The target was a Rap1a immunity protein domain-containing protein from an unclassified Sphingomonas.

Target sequence: MSVGTFLTRADALKAQGIGAMLSPEFAALRDEAKAATRQLRAEDEARRAAGKRPIACVPEGSSVGIMKMLDGLNALSPAEKKQPLKDGYARVLAKRYPCG

Starting antibody Fv, numbered sequentially along each chain: VH: EVQLLESGGGLVQPGGSLRLSCAASGFLISDYDMAWVRQAPGKGLEWVSLLSDDGDITYYADSVKGRFTISRDNSKNTLFLQMNRLRVEDTAVYFCVRLTVTPTTLKILWGRGTLVTVSS VL: DIQMTQSPSTLSASVGDRVTMTCRASQTVGTKLAWYQQKPGKAPKLLIYQASTLQSGIPSRFSGSGSGTEFTLTISSLQPDDVATYYCQQHSKGTTFGLGTKVEIK

Predicted complex (target, then binder):
Amino acid sequence: MSVGTFLTRADALKAQGIGAMLSPEFAALRDEAKAATRQLRAEDEARRAAGKRPIACVPEGSSVGIMKMLDGLNALSPAEKKQPLKDGYARVLAKRYPCG
Amino acid sequence: EVQLLESGGGLVQPGGSLRLSCAASGFLISDYDMAWVRQAPGKGLEWVSLLSDDGDITYYADSVKGRFTISRDNSKNTLFLQMNRLRVEDTAVYFCVRLTVTPTTLKILWGRGTLVTVSS
Amino acid sequence: DIQMTQSPSTLSASVGDRVTMTCRASQTVGTKLAWYQQKPGKAPKLLIYQASTLQSGIPSRFSGSGSGTEFTLTISSLQPDDVATYYCQQHSKGTTFGLGTKVEIK
């Protein structure tokens, strides 16, 4: 799923309130966000194993759920919004949690 | 066995405050979306508030927004509802619930409920 | 928002009767509908989910049918233990409970 498609669907559901949070459609978006986070963590794990700088240094125990990411993802360029959600997450998290 | 046990209900005057607790056993509350549902005497069920499994999302019904706060303490495996500026209309049995969303259904595990009575 | 209309509001029947109650959604919910039983002073209990799937431990006299906007809960032979209020709940777009059908013994 691209960043742009994710944002369109997330913004539409956000307007519906508590009902939207309990919908299968919102659960599917949460699964996409969790998959993006998992892919990024796996990539950073591989980078550390290879002696490379991680993409982001998110504090241990931190949550990077949909609501915390929406503003950062919406601020991405049109070209960045065409990329996979993982890449959008990476750009937002690298800016928020730089590694030195 | 999996259980939810609410406490902290009681009689309170309008404008008062109460804090409800929901002790969970048999599972970790941090693994599930949790919510409060209330039922006024002789009435139907109303969603009050929700807290997502990762704590990122909180939601409140319009009728309680700005007055109620959902929270949890994962070390105590306990969900809370802080209720401020209570009104007579908040009189209800309050249920703590655990939620599992599937593509086909919303599975709800219910607690026993705790009665809140707001009366002069 | 999807509105759920349950009918009748109150239903009186004799032990052994076949009891049928309905739930109507204002928009299609597909098969994303559950039925709950609630006895006075107790939490609601899941009976049926996905419109027609009987929850584990629920007596086979309970059955559900329907899809889209029209749904039916049936009790094939009413028992004294079935005196309760029955709620439908949709899970297609958010979630909404109906106002309930109260079942009584004559």

Nothing was measured in the laboratory: all structures were predicted, and each effect was judged from the computed interface.

The first variant combined heavy-chain Y59->R with light-chain S92->L, and predicted affinity decreased. In CDR-H2, Y59 had rested against target G17, I18 and M21 and hydrogen-bonded to the I18 backbone, while S92 in CDR-L3 only grazed target P24. Arginine may have suited that nonpolar patch poorly, but the variant could not be placed reliably.

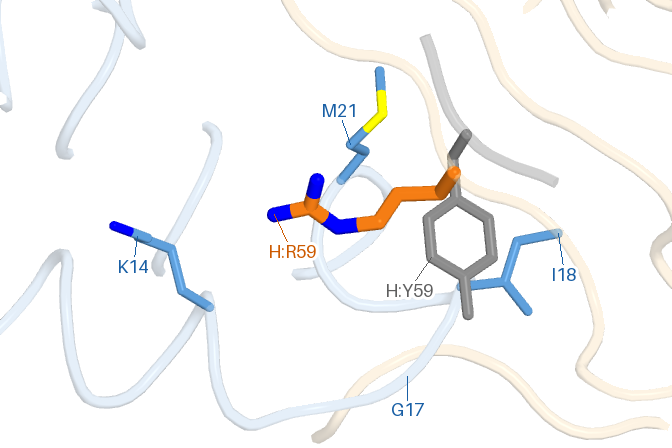
Heavy-chain Y59->R near target G17, I18 and M21, with the old side chain gray, the new one orange and target residues blue. The close-ups each come from a single predicted structure, whose polar contacts are dashed; the text goes by what most predictions agree on, which may be fewer bonds.

Heavy-chain D56->W with V101->S was expected to reduce affinity. D56 in CDR-H2 had hydrogen-bonded to the backbone of target I66, M67 and K68, and V101 in CDR-H3 had touched target A27. No dependable complex emerged, though tryptophan could hardly have reproduced the carboxylate's bonds.

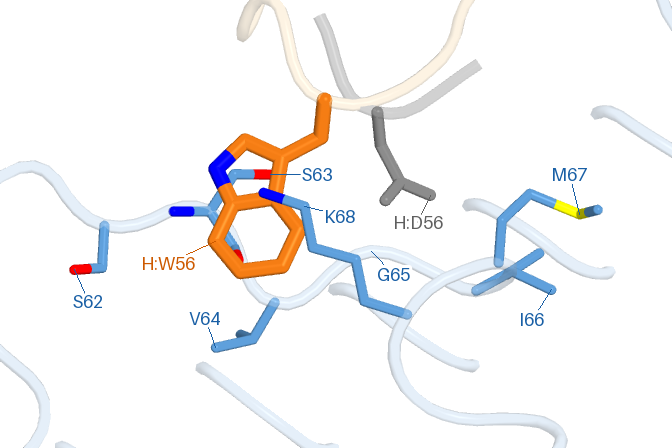
Heavy-chain D56->W, overlaid on the earlier design's pose, near target G65 to K68.

Predicted affinity also fell with heavy-chain D56->T and I57->V. Valine offered less reach toward target M21, F26 and M67, which I57 had contacted, and threonine removed the charge at 56. With the binding mode uncertain, either could have been responsible.

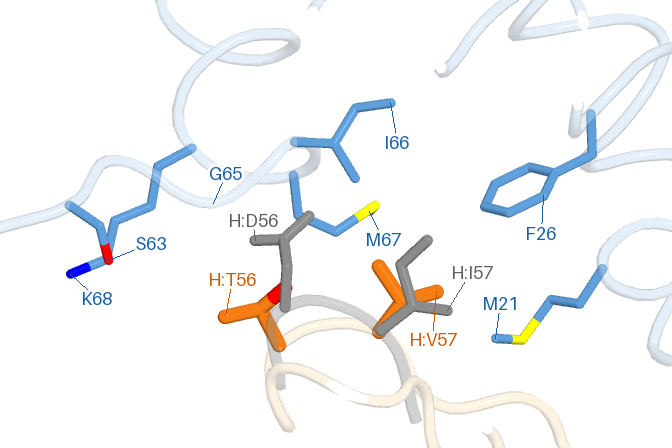
Heavy-chain D56->T and I57->V beside target M21, F26 and G65 to K68.

Together, heavy-chain D33->S, L50->E, T58->F and P103->M were expected to hurt greatly. D33 in CDR-H1 had formed a salt bridge with target R30, and L50 in CDR-H2 had lain against target I18 and L22; T58 and P103 had made little or no contact. Losing an ion pair and putting charge beside hydrophobic residues were plausible costs, although no reliable pose was obtained.

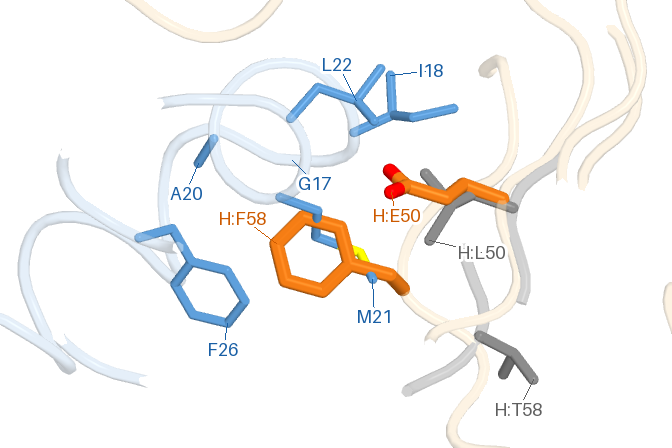
Heavy-chain L50->E and T58->F, overlaid on the earlier design's pose, near target I18, M21 and L22.

Heavy-chain D56->Y with I57->W lowered predicted affinity. The two rings may have crowded the surface around target M67, previously met by both smaller side chains, but the new contacts could not be established.

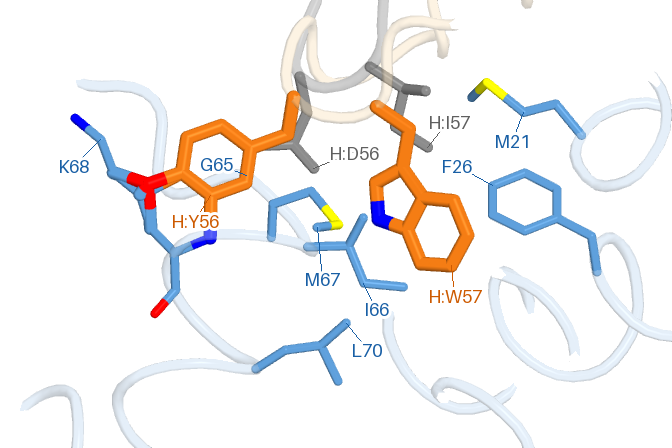
Heavy-chain D56->Y and I57->W near target M21, F26 and G65 to K68.

With heavy-chain D56->S and L99->I, predicted affinity increased sharply, and this variant replaced the starting design as the current lead. S56 gave up the aspartate's backbone bonds and only brushed target S63, G65 and M67. In CDR-H3, I99 sat firmly against target L22, which leucine had scarcely reached. Light-chain K32 gained a salt bridge with target E25, while heavy-chain L50 and light-chain T95 lost L22. The benefit may have come from this wider rearrangement and could not be assigned to one replacement.

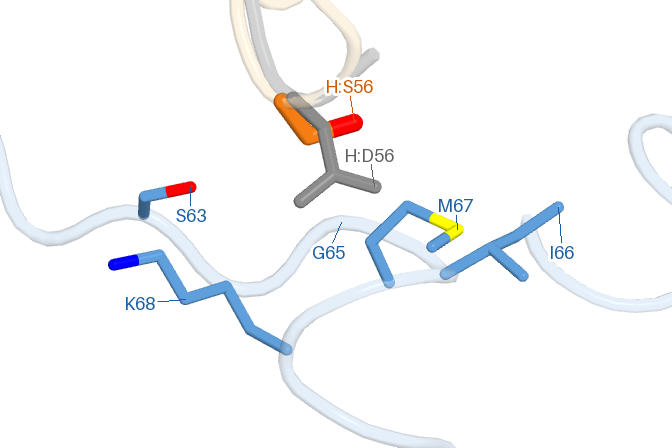
Heavy-chain D56->S beside target S63 and G65 to K68.

Heavy-chain S52->A with the reversion S56->D was expected to reduce affinity substantially. D56 bonded to the target G65 backbone and paired with K68, while A52 in CDR-H2 kept only a faint contact with target R30. Heavy-chain I57 lost target M21, and light-chain H91 lost a hydrogen bond to target S23. The S52 hydroxyl may have supported the loop's shape, but its role was not isolated.

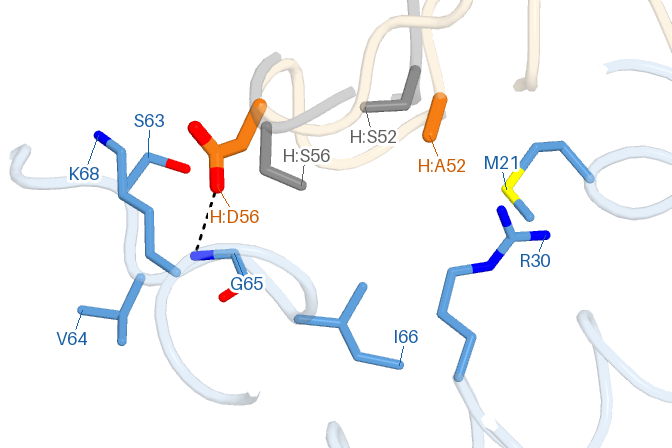
Heavy-chain S52->A and S56->D near target M21, R30, G65 and K68.

Pairing heavy-chain V101->N with light-chain K32->Y was expected to enhance affinity, and both entered the current lead. V101 had made nonpolar contacts with target L22 and A27; asparagine kept L22 and hydrogen-bonded to the backbone of target M21 and S23. In CDR-L1, tyrosine exchanged the lysine's salt bridge with target E25 for a hydrogen bond and lay against S23 and E25. Heavy-chain L106 also reached target L22. Neutral side chains able to both pack and hydrogen-bond appeared to suit this region.

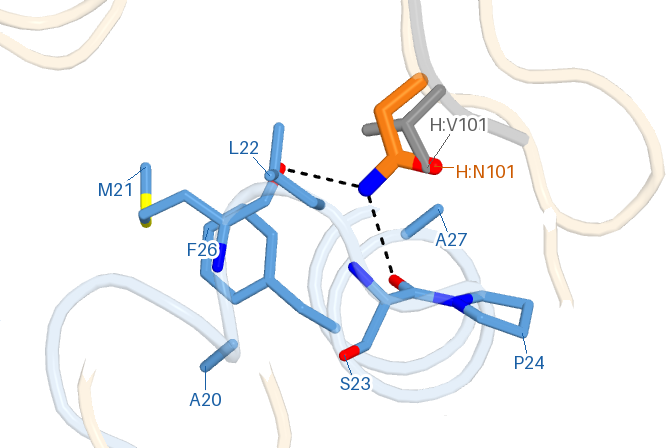
Heavy-chain V101->N beside target M21, L22, S23 and A27.

Heavy-chain D53->Y and S56->D, with light-chain S92->A and T95->V, raised predicted affinity, and all four were carried forward. Y53 in CDR-H2 lay along target R30 and K34 in place of the former salt bridges, a reasonable fit for a ring beside long cationic side chains. S56 had by then bonded to the target I66 backbone, and D56 extended this bonding to M67 and K68. Light-chain A92 still only skimmed target A15 and Q16, and V95 kept target I18. Restoring D56 had now featured in both a loss and a gain, so its value probably depended on the accompanying residues.

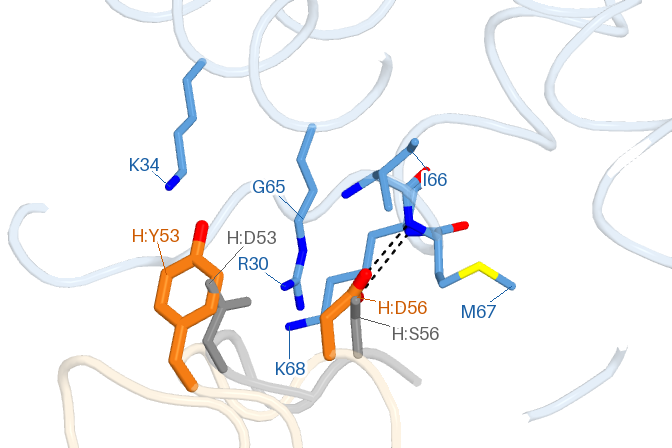
Heavy-chain D53->Y and S56->D near target R30, K34 and G65 to K68.

A large drop in predicted affinity followed heavy-chain D33->L, L50->F and T102->H with light-chain Y32->P. L33 kept target M21 but could not pair with R30, and P32 lost the tyrosine's hold on target Q16 and E25. F50 met the same residues as leucine, and H102 remained peripheral. Heavy-chain W47 also left target L22, and light-chain H91 left S23. The lost polar contacts offered a likely explanation.

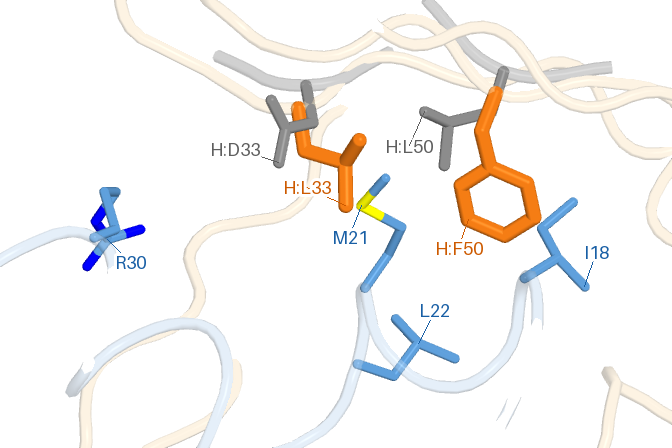
Heavy-chain D33->L and L50->F near target I18, M21, L22 and R30.

Heavy-chain Y53->T with I57->D was expected to hurt considerably. Threonine left target K34 and hardly reached R30. D57 gained a salt bridge with target K68 and a bond to the M67 backbone but abandoned M21 and F26. The pose shifted, and heavy-chain D56 lost its bonds to target I66 and M67. The added ion pair apparently did not make up for these losses.

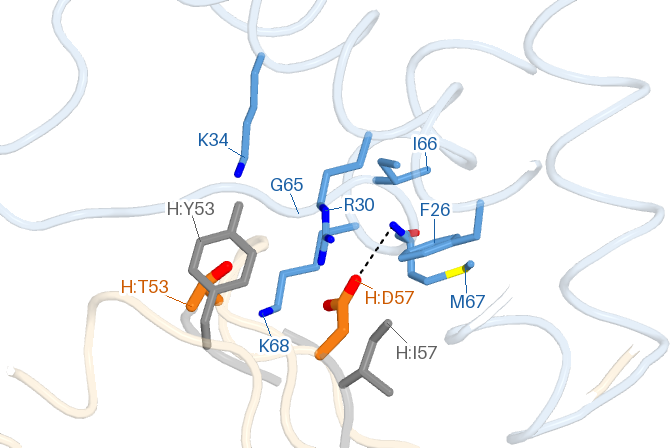
Heavy-chain Y53->T and I57->D near target F26, R30, K34, M67 and K68.

Predicted affinity decreased steeply with heavy-chain S52->A, N101->F and L106->Y plus light-chain Y32->G. The replacements removed the groups that had hydrogen-bonded to target M21, S23 and E25, and put rings at two positions that had touched target L22. Crowding was possible, but no trustworthy pose was available to show it.

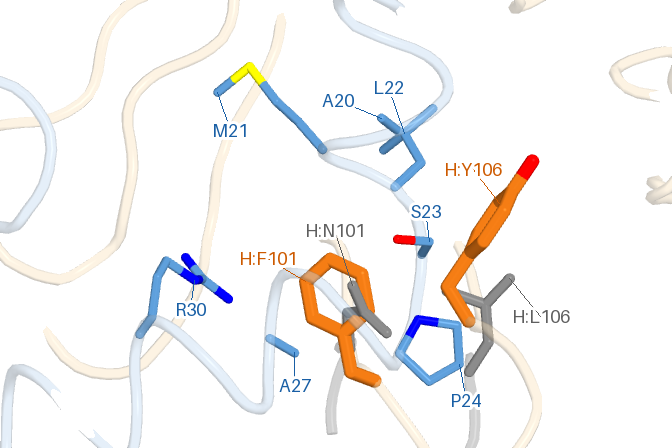
Heavy-chain N101->F and L106->Y near target M21, L22 and S23.

Heavy-chain Y59->W with N101->D was expected to reduce affinity markedly. W59 contacted target I18 as tyrosine had. D101 formed a salt bridge with target R30 and lost the asparagine's bonds to the M21 and S23 backbone, perhaps because a carboxylate cannot donate hydrogen bonds. Nearby, heavy-chain P103 and L106 lost target A27 and L22, respectively.

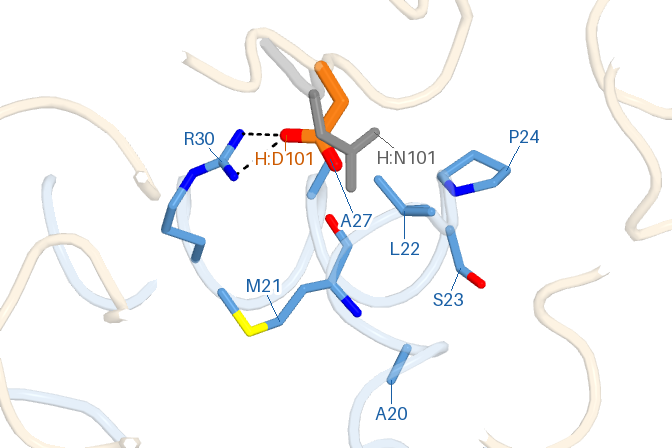
Heavy-chain N101->D among target M21, S23, A27 and R30.

Heavy-chain L50->G, Y59->F and N101->A with light-chain A92->S greatly lowered predicted affinity. G50 retained only marginal contact with target I18 and M21, and A101 lost the backbone hydrogen bonds. F59 added target G17 and M21, and light-chain S92 stayed at the margin. Trimming two interface side chains probably outweighed the extra aromatic contact.

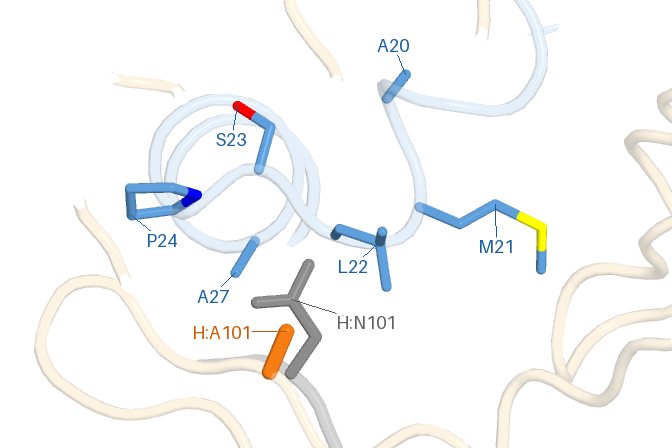
Heavy-chain N101->A beside target M21, L22, S23 and A27.

Heavy-chain Y53->E with light-chain A92->Y left predicted affinity essentially unchanged, and the current lead was retained. Glutamate formed salt bridges with target R30 and K34, suggesting that ion pairing could stand in for the ring's contacts. Light-chain Y92, like alanine, only grazed target A15 and Q16.

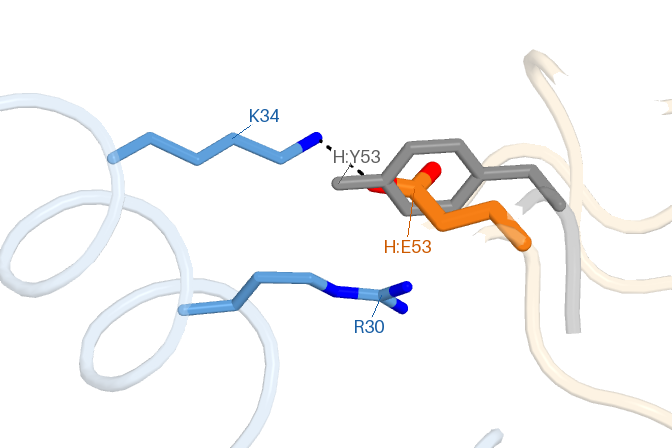
Heavy-chain Y53->E beside target R30 and K34.

The best design overall carried heavy-chain D53->Y, L99->I and V101->N and light-chain K32->Y, S92->A and T95->V, with heavy-chain D56 restored. Its interface was modelled with confidence, and its predicted affinity was far above that of the start.

Final sequence: VH: EVQLLESGGGLVQPGGSLRLSCAASGFLISDYDMAWVRQAPGKGLEWVSLLSYDGDITYYADSVKGRFTISRDNSKNTLFLQMNRLRVEDTAVYFCVRITNTPTTLKILWGRGTLVTVSS VL: DIQMTQSPSTLSASVGDRVTMTCRASQTVGTYLAWYQQKPGKAPKLLIYQASTLQSGIPSRFSGSGSGTEFTLTISSLQPDDVATYYCQQHAKGVTFGLGTKVEIK

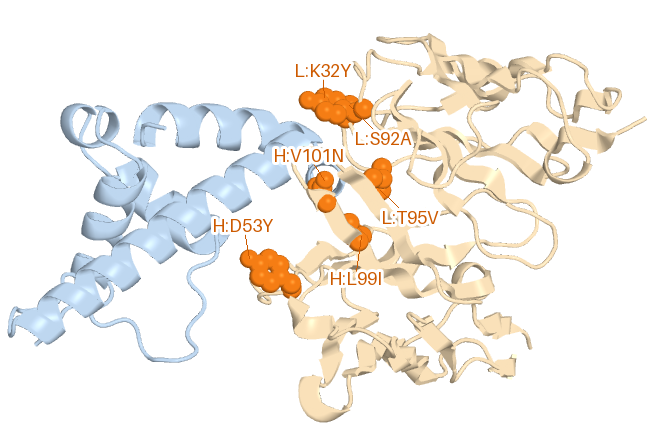
The final complex, with the target pale blue, the binder pale orange and side chains differing from the start as orange spheres.

The predictions favored hydrophobic coverage of target I18, M21, L22 and F26, supplied by heavy-chain W47, L50, I57, Y59, I99 and L106 and light-chain V95. Around it, they favored a neutral amide at heavy-chain 101 for the target M21 and S23 backbone, light-chain H91 at target S23, and light-chain Y32 at target E25. Target R30 and K34 were best met by heavy-chain D33 plus tyrosine or glutamate at 53, and the target I66 to K68 backbone by aspartate or serine at heavy-chain 56. Light-chain 92 appeared permissive.

Because replacements always came in groups, the warnings remained inferences. The predictions disfavored new charges at heavy-chain 50, 57, 59 and 101, even when a salt bridge resulted, as well as large rings at heavy-chain 56, 57 and 101. They also disfavored stripping down heavy-chain L50 or light-chain Y32, and removing the heavy-chain D33 charge or S52 hydroxyl.